Client: The site on DsrE, an archaeal sulfur reduction protein, mixes acidic side chains with arginines and exposed hydrophobic groups. How does a nanobody satisfy one charge without running into a neighbour that repels it?

The target sequence is: MTRTLTILLTRGPYVSEAADMAMKTALAARRRGYDVNIFLYLDGAWVSHIVGEKDYNNPGEWLRSAIKRGARVDQCERCTEARDLHQGDINEGIDISGSFRFIDMMSASDRVLTFGG

The starting nanobody is: QVQLVESGGGMVQPGGSLRLSCAASGFTFSNYRMSWVRRAPGKGPEWVSTINNASNQIDYADSVKGRFTISRDNAKNTLYLQMNSLKPEDTALYYCAKDVSRRNLYSGYWGQGTQVTVSS

The two are predicted to dock like this:
Amino acid sequence: MTRTLTILLTRGPYVSEAADMAMKTALAARRRGYDVNIFLYLDGAWVSHIVGEKDYNNPGEWLRSAIKRGARVDQCERCTEARDLHQGDINEGIDISGSFRFIDMMSASDRVLTFGG
Amino acid sequence: QVQLVESGGGMVQPGGSLRLSCAASGFTFSNYRMSWVRRAPGKGPEWVSTINNASNQIDYADSVKGRFTISRDNAKNTLYLQMNSLKPEDTALYYCAKDVSRRNLYSGYWGQGTQVTVSS
């Protein structure tokens, strides 16, 4: 039976290690065969905006790697709208969703980890 | 304003096929998970299938798995449901839905529905 991990990120990149640790944890869990859900909430939504190549390791890069390995990523609709993030501003493979999607993720998960706060 | 318009329903004999379409407008269709929900006569709503924005995360209800195929064309803002090997129990009003939760199907936006009737 495959175990499911859900990661909630509420804190933005570059203001603490929360985004870094959340994305690295998601990637490590995928490599170990867990089903992984990621919900980007509040300032966590800013990670989706790191779309460009950088000359240093960054949360956007790790997010893209997790998606490539099969992580399911949803981002809060209101959080996205509030930050004026539109099509083309956000990494591919992120679905925009309402808060009930996060509740579904939690209910289907064996563990929930929260980064931020 | 979110608008979802379903089409392609009709009457078909058991074993037949139908292809449903849903024209979406009023939101950036290509960013959102989309679902089909159905309501059989005298029954509550039943989740049928969900497809993510990139069409690489697809889920089906057990009752339709192997017979139905969900797809989308983001360039045309259109969601599809190919229904094969139809059975009388598939008779229902089929709705295209945005932002639905499997735990709360009423949480999102629904279209007006298209009727599918499977009978001899």

Consultant: That depends on where each side chain lands. All structures and binding effects here are computed predictions, so experiments might show something different. Numbering runs sequentially along each chain, without an antibody scheme. Every swap is in the binder, and each candidate is compared with the baseline, the best design so far.

Client: Take R33H, in CDR1. Arg33 forms salt bridges with target Asp74 and Asp95, but sits near target Arg72 and Arg101. What happens?

Consultant: Predicted binding is greatly reduced, and no reliable placement on the target emerges. In this particular sequence, the salt bridges may be worth more than relief from the nearby positive charges.

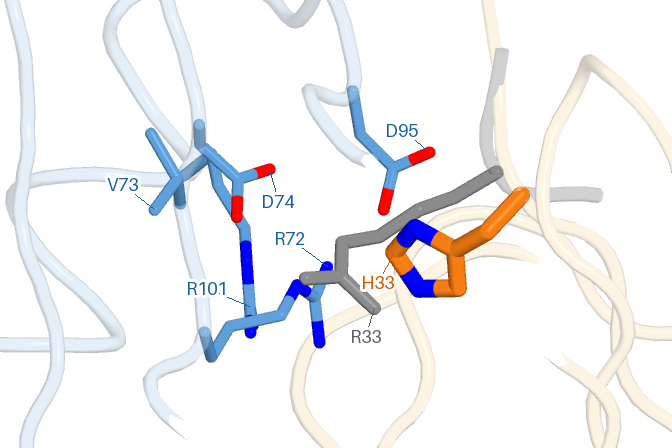
R33H near target Arg72, Asp74, Asp95 and Arg101, with the old side chain gray, the new one orange and target residues blue. Only one of the repeated predictions is pictured each time, with dashes for its possible hydrogen bonds; the text follows the consensus of the predictions, so the two can differ.

Client: What about N31L+K98R? Asn31 in CDR1 rests against target Ile96, their backbones hydrogen bonded, and Lys98 in CDR3 forms a salt bridge with target Glu77.

Consultant: The pair improves predicted binding and becomes the baseline. Leu31 keeps the Ile96 contacts and adds packing against target Gln87, while Arg98 preserves the salt bridge. Binder Arg102 loses its backbone hydrogen bond to target Asp104. Leucine's nonpolar surface or arginine's broader charged group could explain the gain, but their effects cannot be separated.

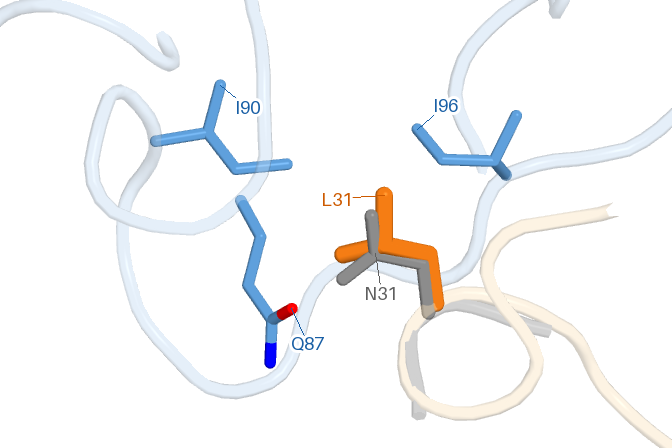
N31L beside target Gln87, Ile90 and Ile96.

Client: And N53K+R98K? Asn53 in CDR2 hydrogen bonds to the backbone of target Ile94 and, through its own backbone, to target Asp95. Arg98 pairs with target Glu77.

Consultant: Predicted binding falls sharply, with no dependable bound arrangement. Lysine may be too long at position 53, though undoing the swap at 98 could also contribute.

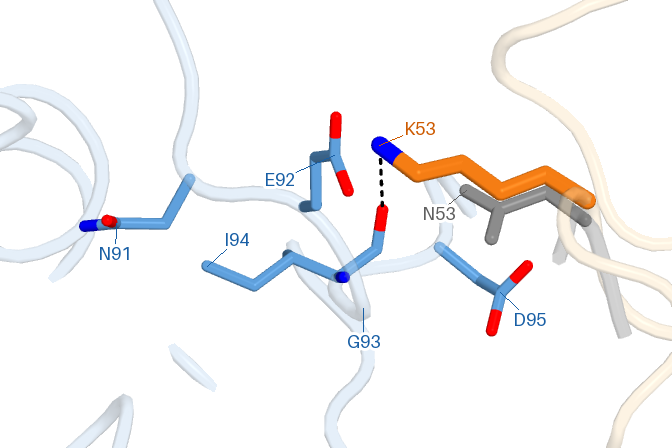
N53K by the target loop from Asn91 to Asp95.

Client: How does N53S fare, replacing that same asparagine against target Ile94 and Asp95?

Consultant: Predicted binding is improved, so Ser53 joins the baseline. The bond to Ile94 goes, but serine hydrogen bonds to Asp95 through both backbone and side chain. Its short reach probably puts the hydroxyl at a comfortable distance from the carboxylate.

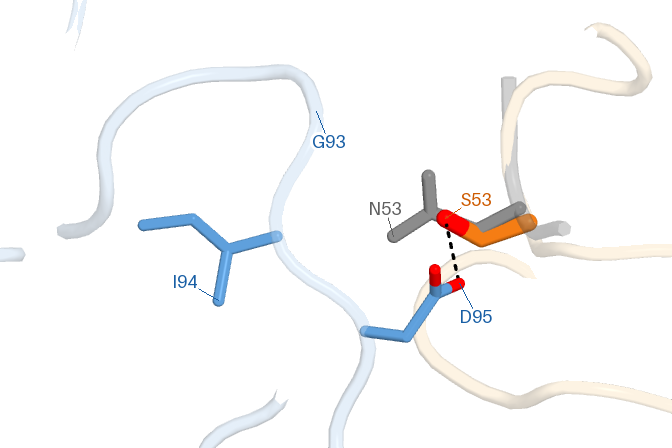
N53S with target Gly93, Ile94 and Asp95.

Client: In CDR3, Arg103 lies against Asp104 and Ser107 on a target helix. What does R103P do?

Consultant: It reduces predicted binding. Pro103 has no lasting contact with the target, and binder Asn104 comes away from target Phe100. Proline lacks arginine's reach and restricts the backbone, which may disturb its neighbour.

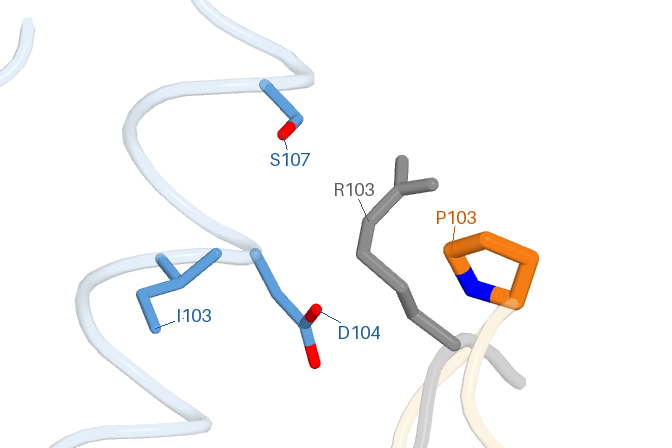
R103P opposite target Ile103, Asp104 and Ser107.

Client: Consider L31Y+D99W. Leu31 touches target Gln87 and Ile96, while Asp99 in CDR3 meets target Phe100 and sits near the like charge of target Glu77.

Consultant: Predicted binding is much reduced. Tyr31 adds hydrogen bonds to the backbones of target His86 and Gly88, and Trp99 lies against target Ser97 and Gly98. However, binder Ser30 loses a hydrogen bond to target Gln87, and binder Asp59 its salt bridge to target Arg72. The bulky rings may gain their contacts by shifting the wider interface.

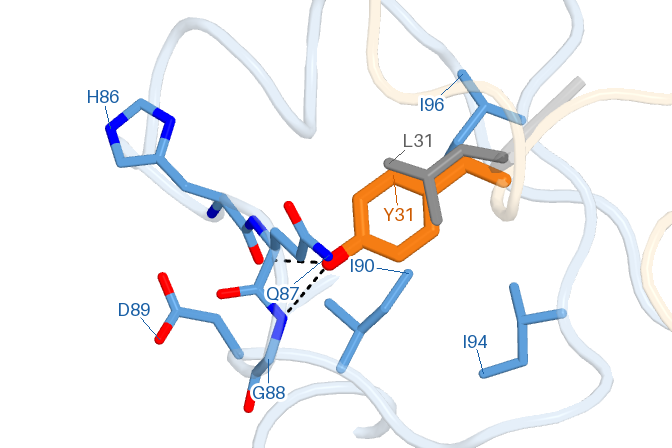
L31Y among target His86, Gln87, Gly88, Ile90 and Ile96.

Client: Asn52 in CDR2 only grazes target Asp95. What comes of N52H?

Consultant: A large reduction in predicted binding, and the candidate has no clear position on the target. A ring may not fit here, since light contact need not mean spare room.

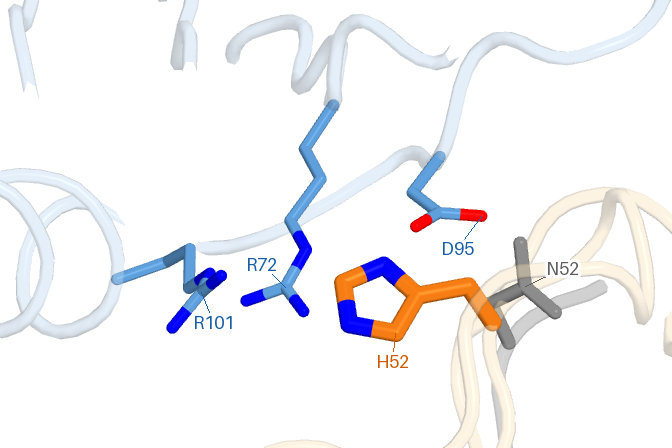
N52H near target Arg72, Asp95 and Arg101.

Client: What of R33H+Y106E? Arg33 still bridges target Asp74 and Asp95 near target Arg101, and Tyr106 in CDR3 makes no consistent target contact.

Consultant: Predicted binding is improved, and both swaps carry forward. His33 hydrogen bonds to Asp74 and rests on Asp95, without the like charge beside Arg101. Binder Asn52 gains a hydrogen bond to Asp95, although binder Asp59 loses its bridge to target Arg72. Glu106 has no steady partner on the target. Since R33H alone does badly in the starting sequence, histidine seems to depend on Glu106, the earlier swaps, or both. The contacts do not reveal which.

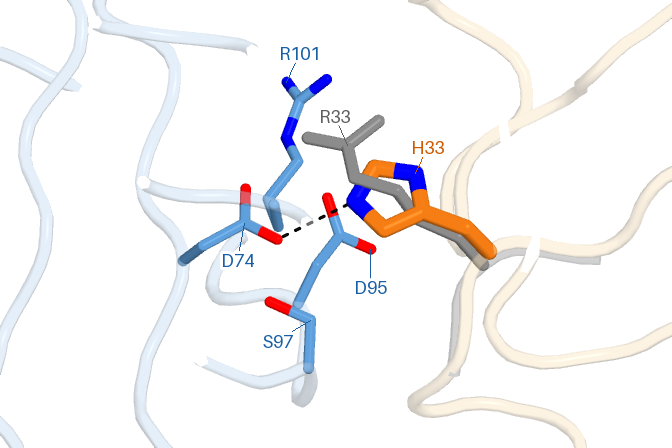
R33H with target Asp74, Asp95, Ser97 and Arg101.

Client: How about Y32L+S53F? Tyr32 in CDR1 hydrogen bonds to target Glu77 and leans on it and target Ile96. Ser53 bonds to target Asp95.

Consultant: This greatly reduces predicted binding and leaves the complex poorly defined. Both swaps remove a hydroxyl that serves a carboxylate, and phenylalanine adds bulk, so either could be responsible.

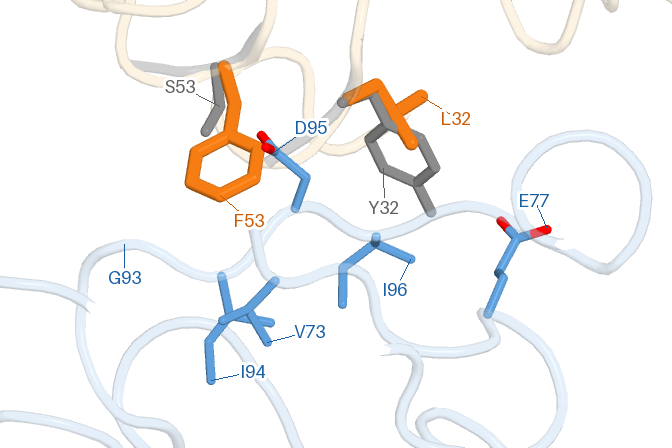
Y32L+S53F laid onto the earlier design's pose, near target Glu77, Asp95 and Ile96.

Client: And S30Y+V100L? Ser30 in CDR1 hydrogen bonds to target Gln87, while Val100 in CDR3 just brushes target Phe100.

Consultant: Predicted binding drops steeply, with no trustworthy geometry to inspect. Both side chains grow, so crowding is plausible, as is loss of the serine's bond.

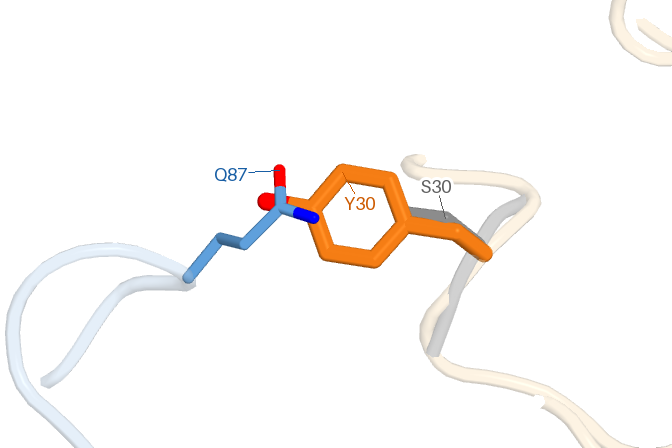
S30Y laid onto the earlier design's pose, beside target Gln87.

Client: Suppose the swaps are R98Y+R103H. Arg98 pairs with target Glu77. In this baseline, Arg103 forms a salt bridge with target Asp104 and touches target Ser107.

Consultant: Then predicted binding is heavily reduced, and the binder's placement is uncertain. Tyrosine is neutral and histidine mostly so, which probably leaves those acids without their positive partners.

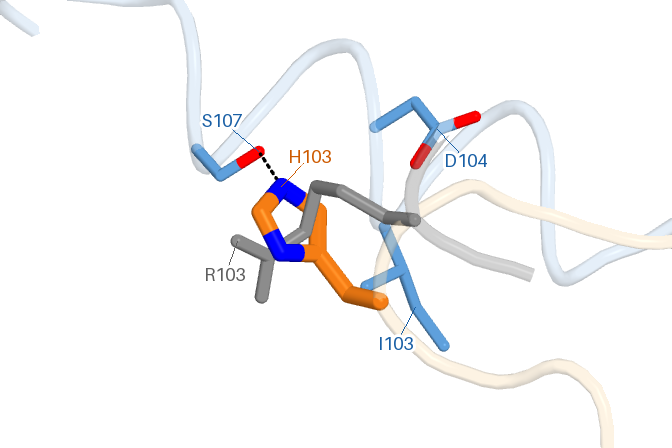
R103H by target Ile103, Asp104 and Ser107.

Client: What does A54K+R103A give? Ala54 in CDR2 hardly reaches target Asp95, and Arg103 lies along target Asp104 and Ser107.

Consultant: Greatly reduced predicted binding. Lys54 merely skims target Gly93. Ala103 makes a backbone hydrogen bond to Asp104, but the salt bridge is gone, as is binder Asn52's bond to Asp95. New contacts elsewhere, including binder His33 against target Arg101, apparently cannot compensate.

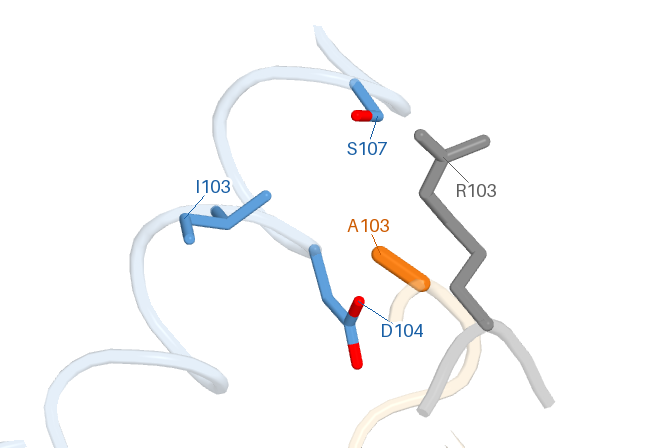
R103A facing target Ile103, Asp104 and Ser107.

Client: Take L31I+D99T. Leu31 sits against target Gln87 and Ile96, bonding to the latter's backbone. Asp99 touches target Phe100, close to target Glu77.

Consultant: Predicted binding is reduced by a wide margin, and no convincing complex results. Both replacements branch near the backbone, which might distort their loops. Any benefit from removing the negative charge near Glu77 does not show.

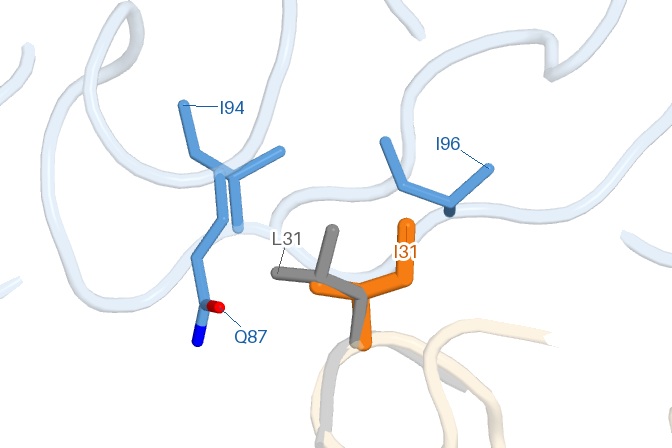
L31I laid onto the earlier design's pose, with target Gln87, Ile94 and Ile96.

Client: What about H33R+R98K? His33 contacts target Asp74 and Asp95, and Arg98 has its bridge to target Glu77.

Consultant: The reduction in predicted binding is large. Arg33 regains its salt bridges along with the like charge near target Arg101, while Lys98 scarcely reaches Glu77. Repulsion and weaker pairing may both matter. Lys98 does form that bridge in the starting design, so its reach seems to depend on the surroundings.

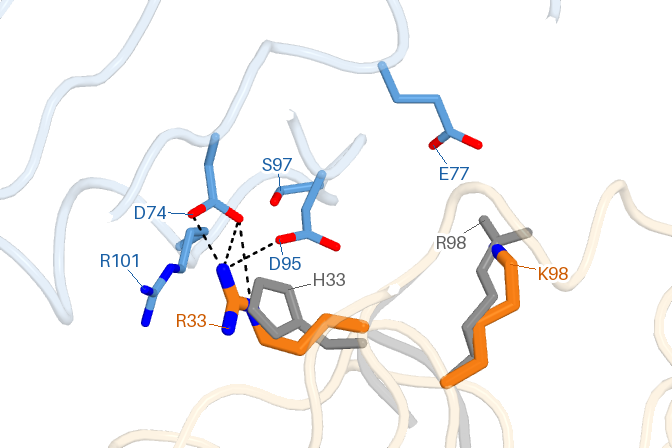
H33R+R98K with target Asp74, Glu77, Asp95 and Arg101.

Client: And S101E+R103F? Ser101 in CDR3 hydrogen bonds to target Asp104, the acid that binder Arg103 also engages.

Consultant: Predicted binding is strongly reduced. Glu101 turns to target Gly98 and the backbone of target Ser99, and Phe103 finds no stable contact. Neither an acid nor a nonpolar ring complements Asp104, which probably explains the rearrangement.

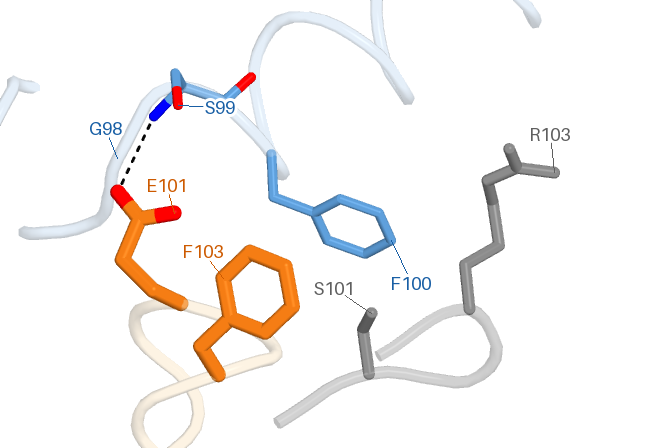
S101E+R103F near target Gly98, Ser99 and Phe100, with the old binder laid onto the new pose.

Client: How does Y32F+N52L do? Tyr32 hydrogen bonds to target Glu77, and Asn52 to target Asp95.

Consultant: It cuts predicted binding severely, leaving no credible bound position. The shapes are similar, but neither new side chain can hydrogen bond, suggesting that polarity matters at one or both sites.

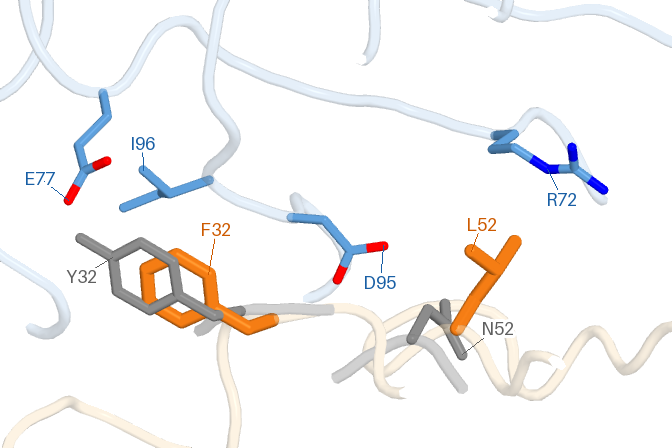
Y32F+N52L among target Arg72, Glu77, Asp95 and Ile96.

Client: Gln57 in CDR2 rests on target Arg72 and hydrogen bonds to target Arg101. What follows from Q57E?

Consultant: Predicted binding is greatly reduced, and the interface cannot be placed reliably. The old contacts do not explain this, since an acid might be expected to suit arginines. Repulsion from nearby target Asp95 is one possibility.

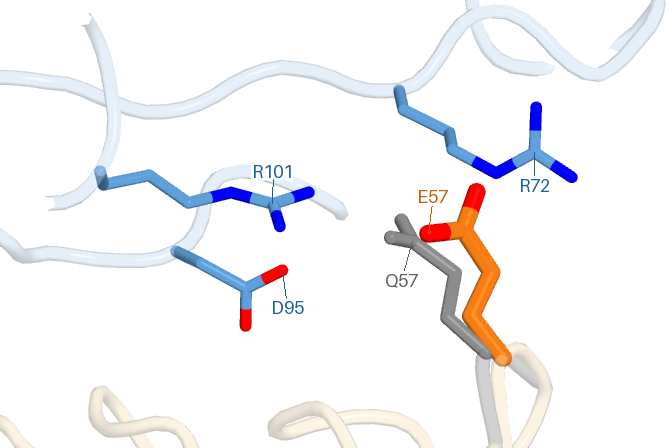
Q57E laid onto the earlier design's pose, near target Arg72, Asp95 and Arg101.

Client: Consider S30I+Y32F, where Ser30 hydrogen bonds to target Gln87 and Tyr32 to target Glu77.

Consultant: Predicted binding is sharply reduced, with no settled arrangement. Losing the hydroxyls is a likely cause. Every candidate replacing Tyr32 fares poorly, though each carries another swap.

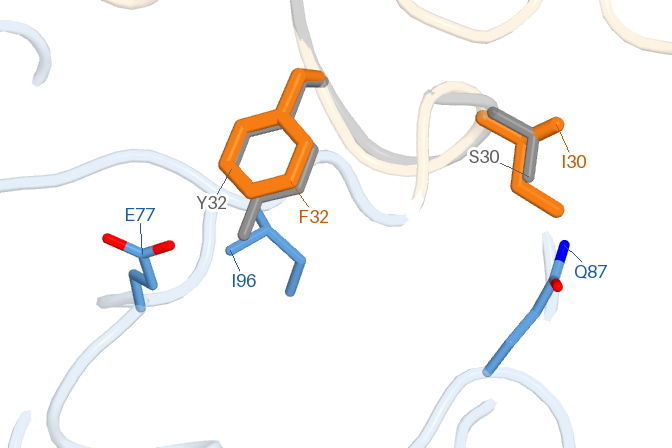
S30I+Y32F laid onto the earlier design's pose, with target Glu77, Gln87 and Ile96.

Client: Which design comes out best overall?

Consultant: The one carrying N31L+R33H+N53S+K98R+Y106E. Its predicted binding is greatly improved over the start, and its interface is modelled with confidence.

Its sequence is: QVQLVESGGGMVQPGGSLRLSCAASGFTFSLYHMSWVRRAPGKGPEWVSTINSASNQIDYADSVKGRFTISRDNAKNTLYLQMNSLKPEDTALYYCARDVSRRNLESGYWGQGTQVTVSS

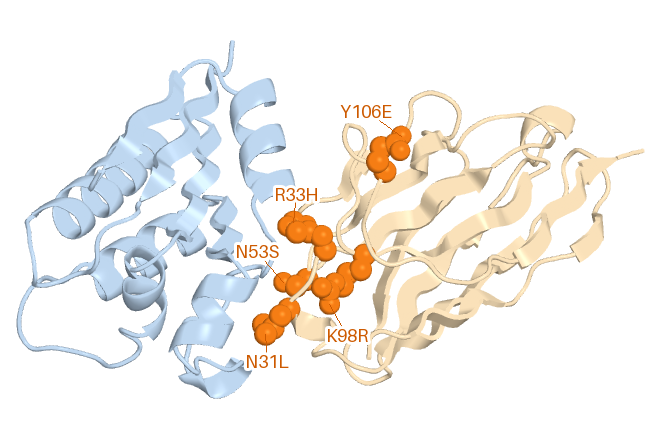
The whole final complex, with the target pale blue, the binder pale orange and side chains that differ from the start as orange spheres.

Client: So what does this target want from a binder?

Consultant: Around target Asp74 and Asp95, the predictions favor compact hydrogen bonding groups: binder Asn52, Ser53 and His33, the histidine only in company with the other retained swaps. For target Glu77 and Asp104, they favor an arginine and a hydroxyl apiece, supplied by binder Arg98 with Tyr32 and Arg103 with Ser101. Binder Leu31 covers target Ile96 while their backbones bond, binder Ser30 serves target Gln87, and binder Asp99 and Asn104 lie against target Phe100. Beside the target's arginines, neutral Gln57 is preferred to glutamate.

The predictions argue against histidine at binder position 52 and proline at 103. Less certainly, because the evidence comes from paired swaps, they also discourage bulk at 30, 53 and 99, and removing the hydroxyls or positive charges that face Glu77 and Asp104 on the target.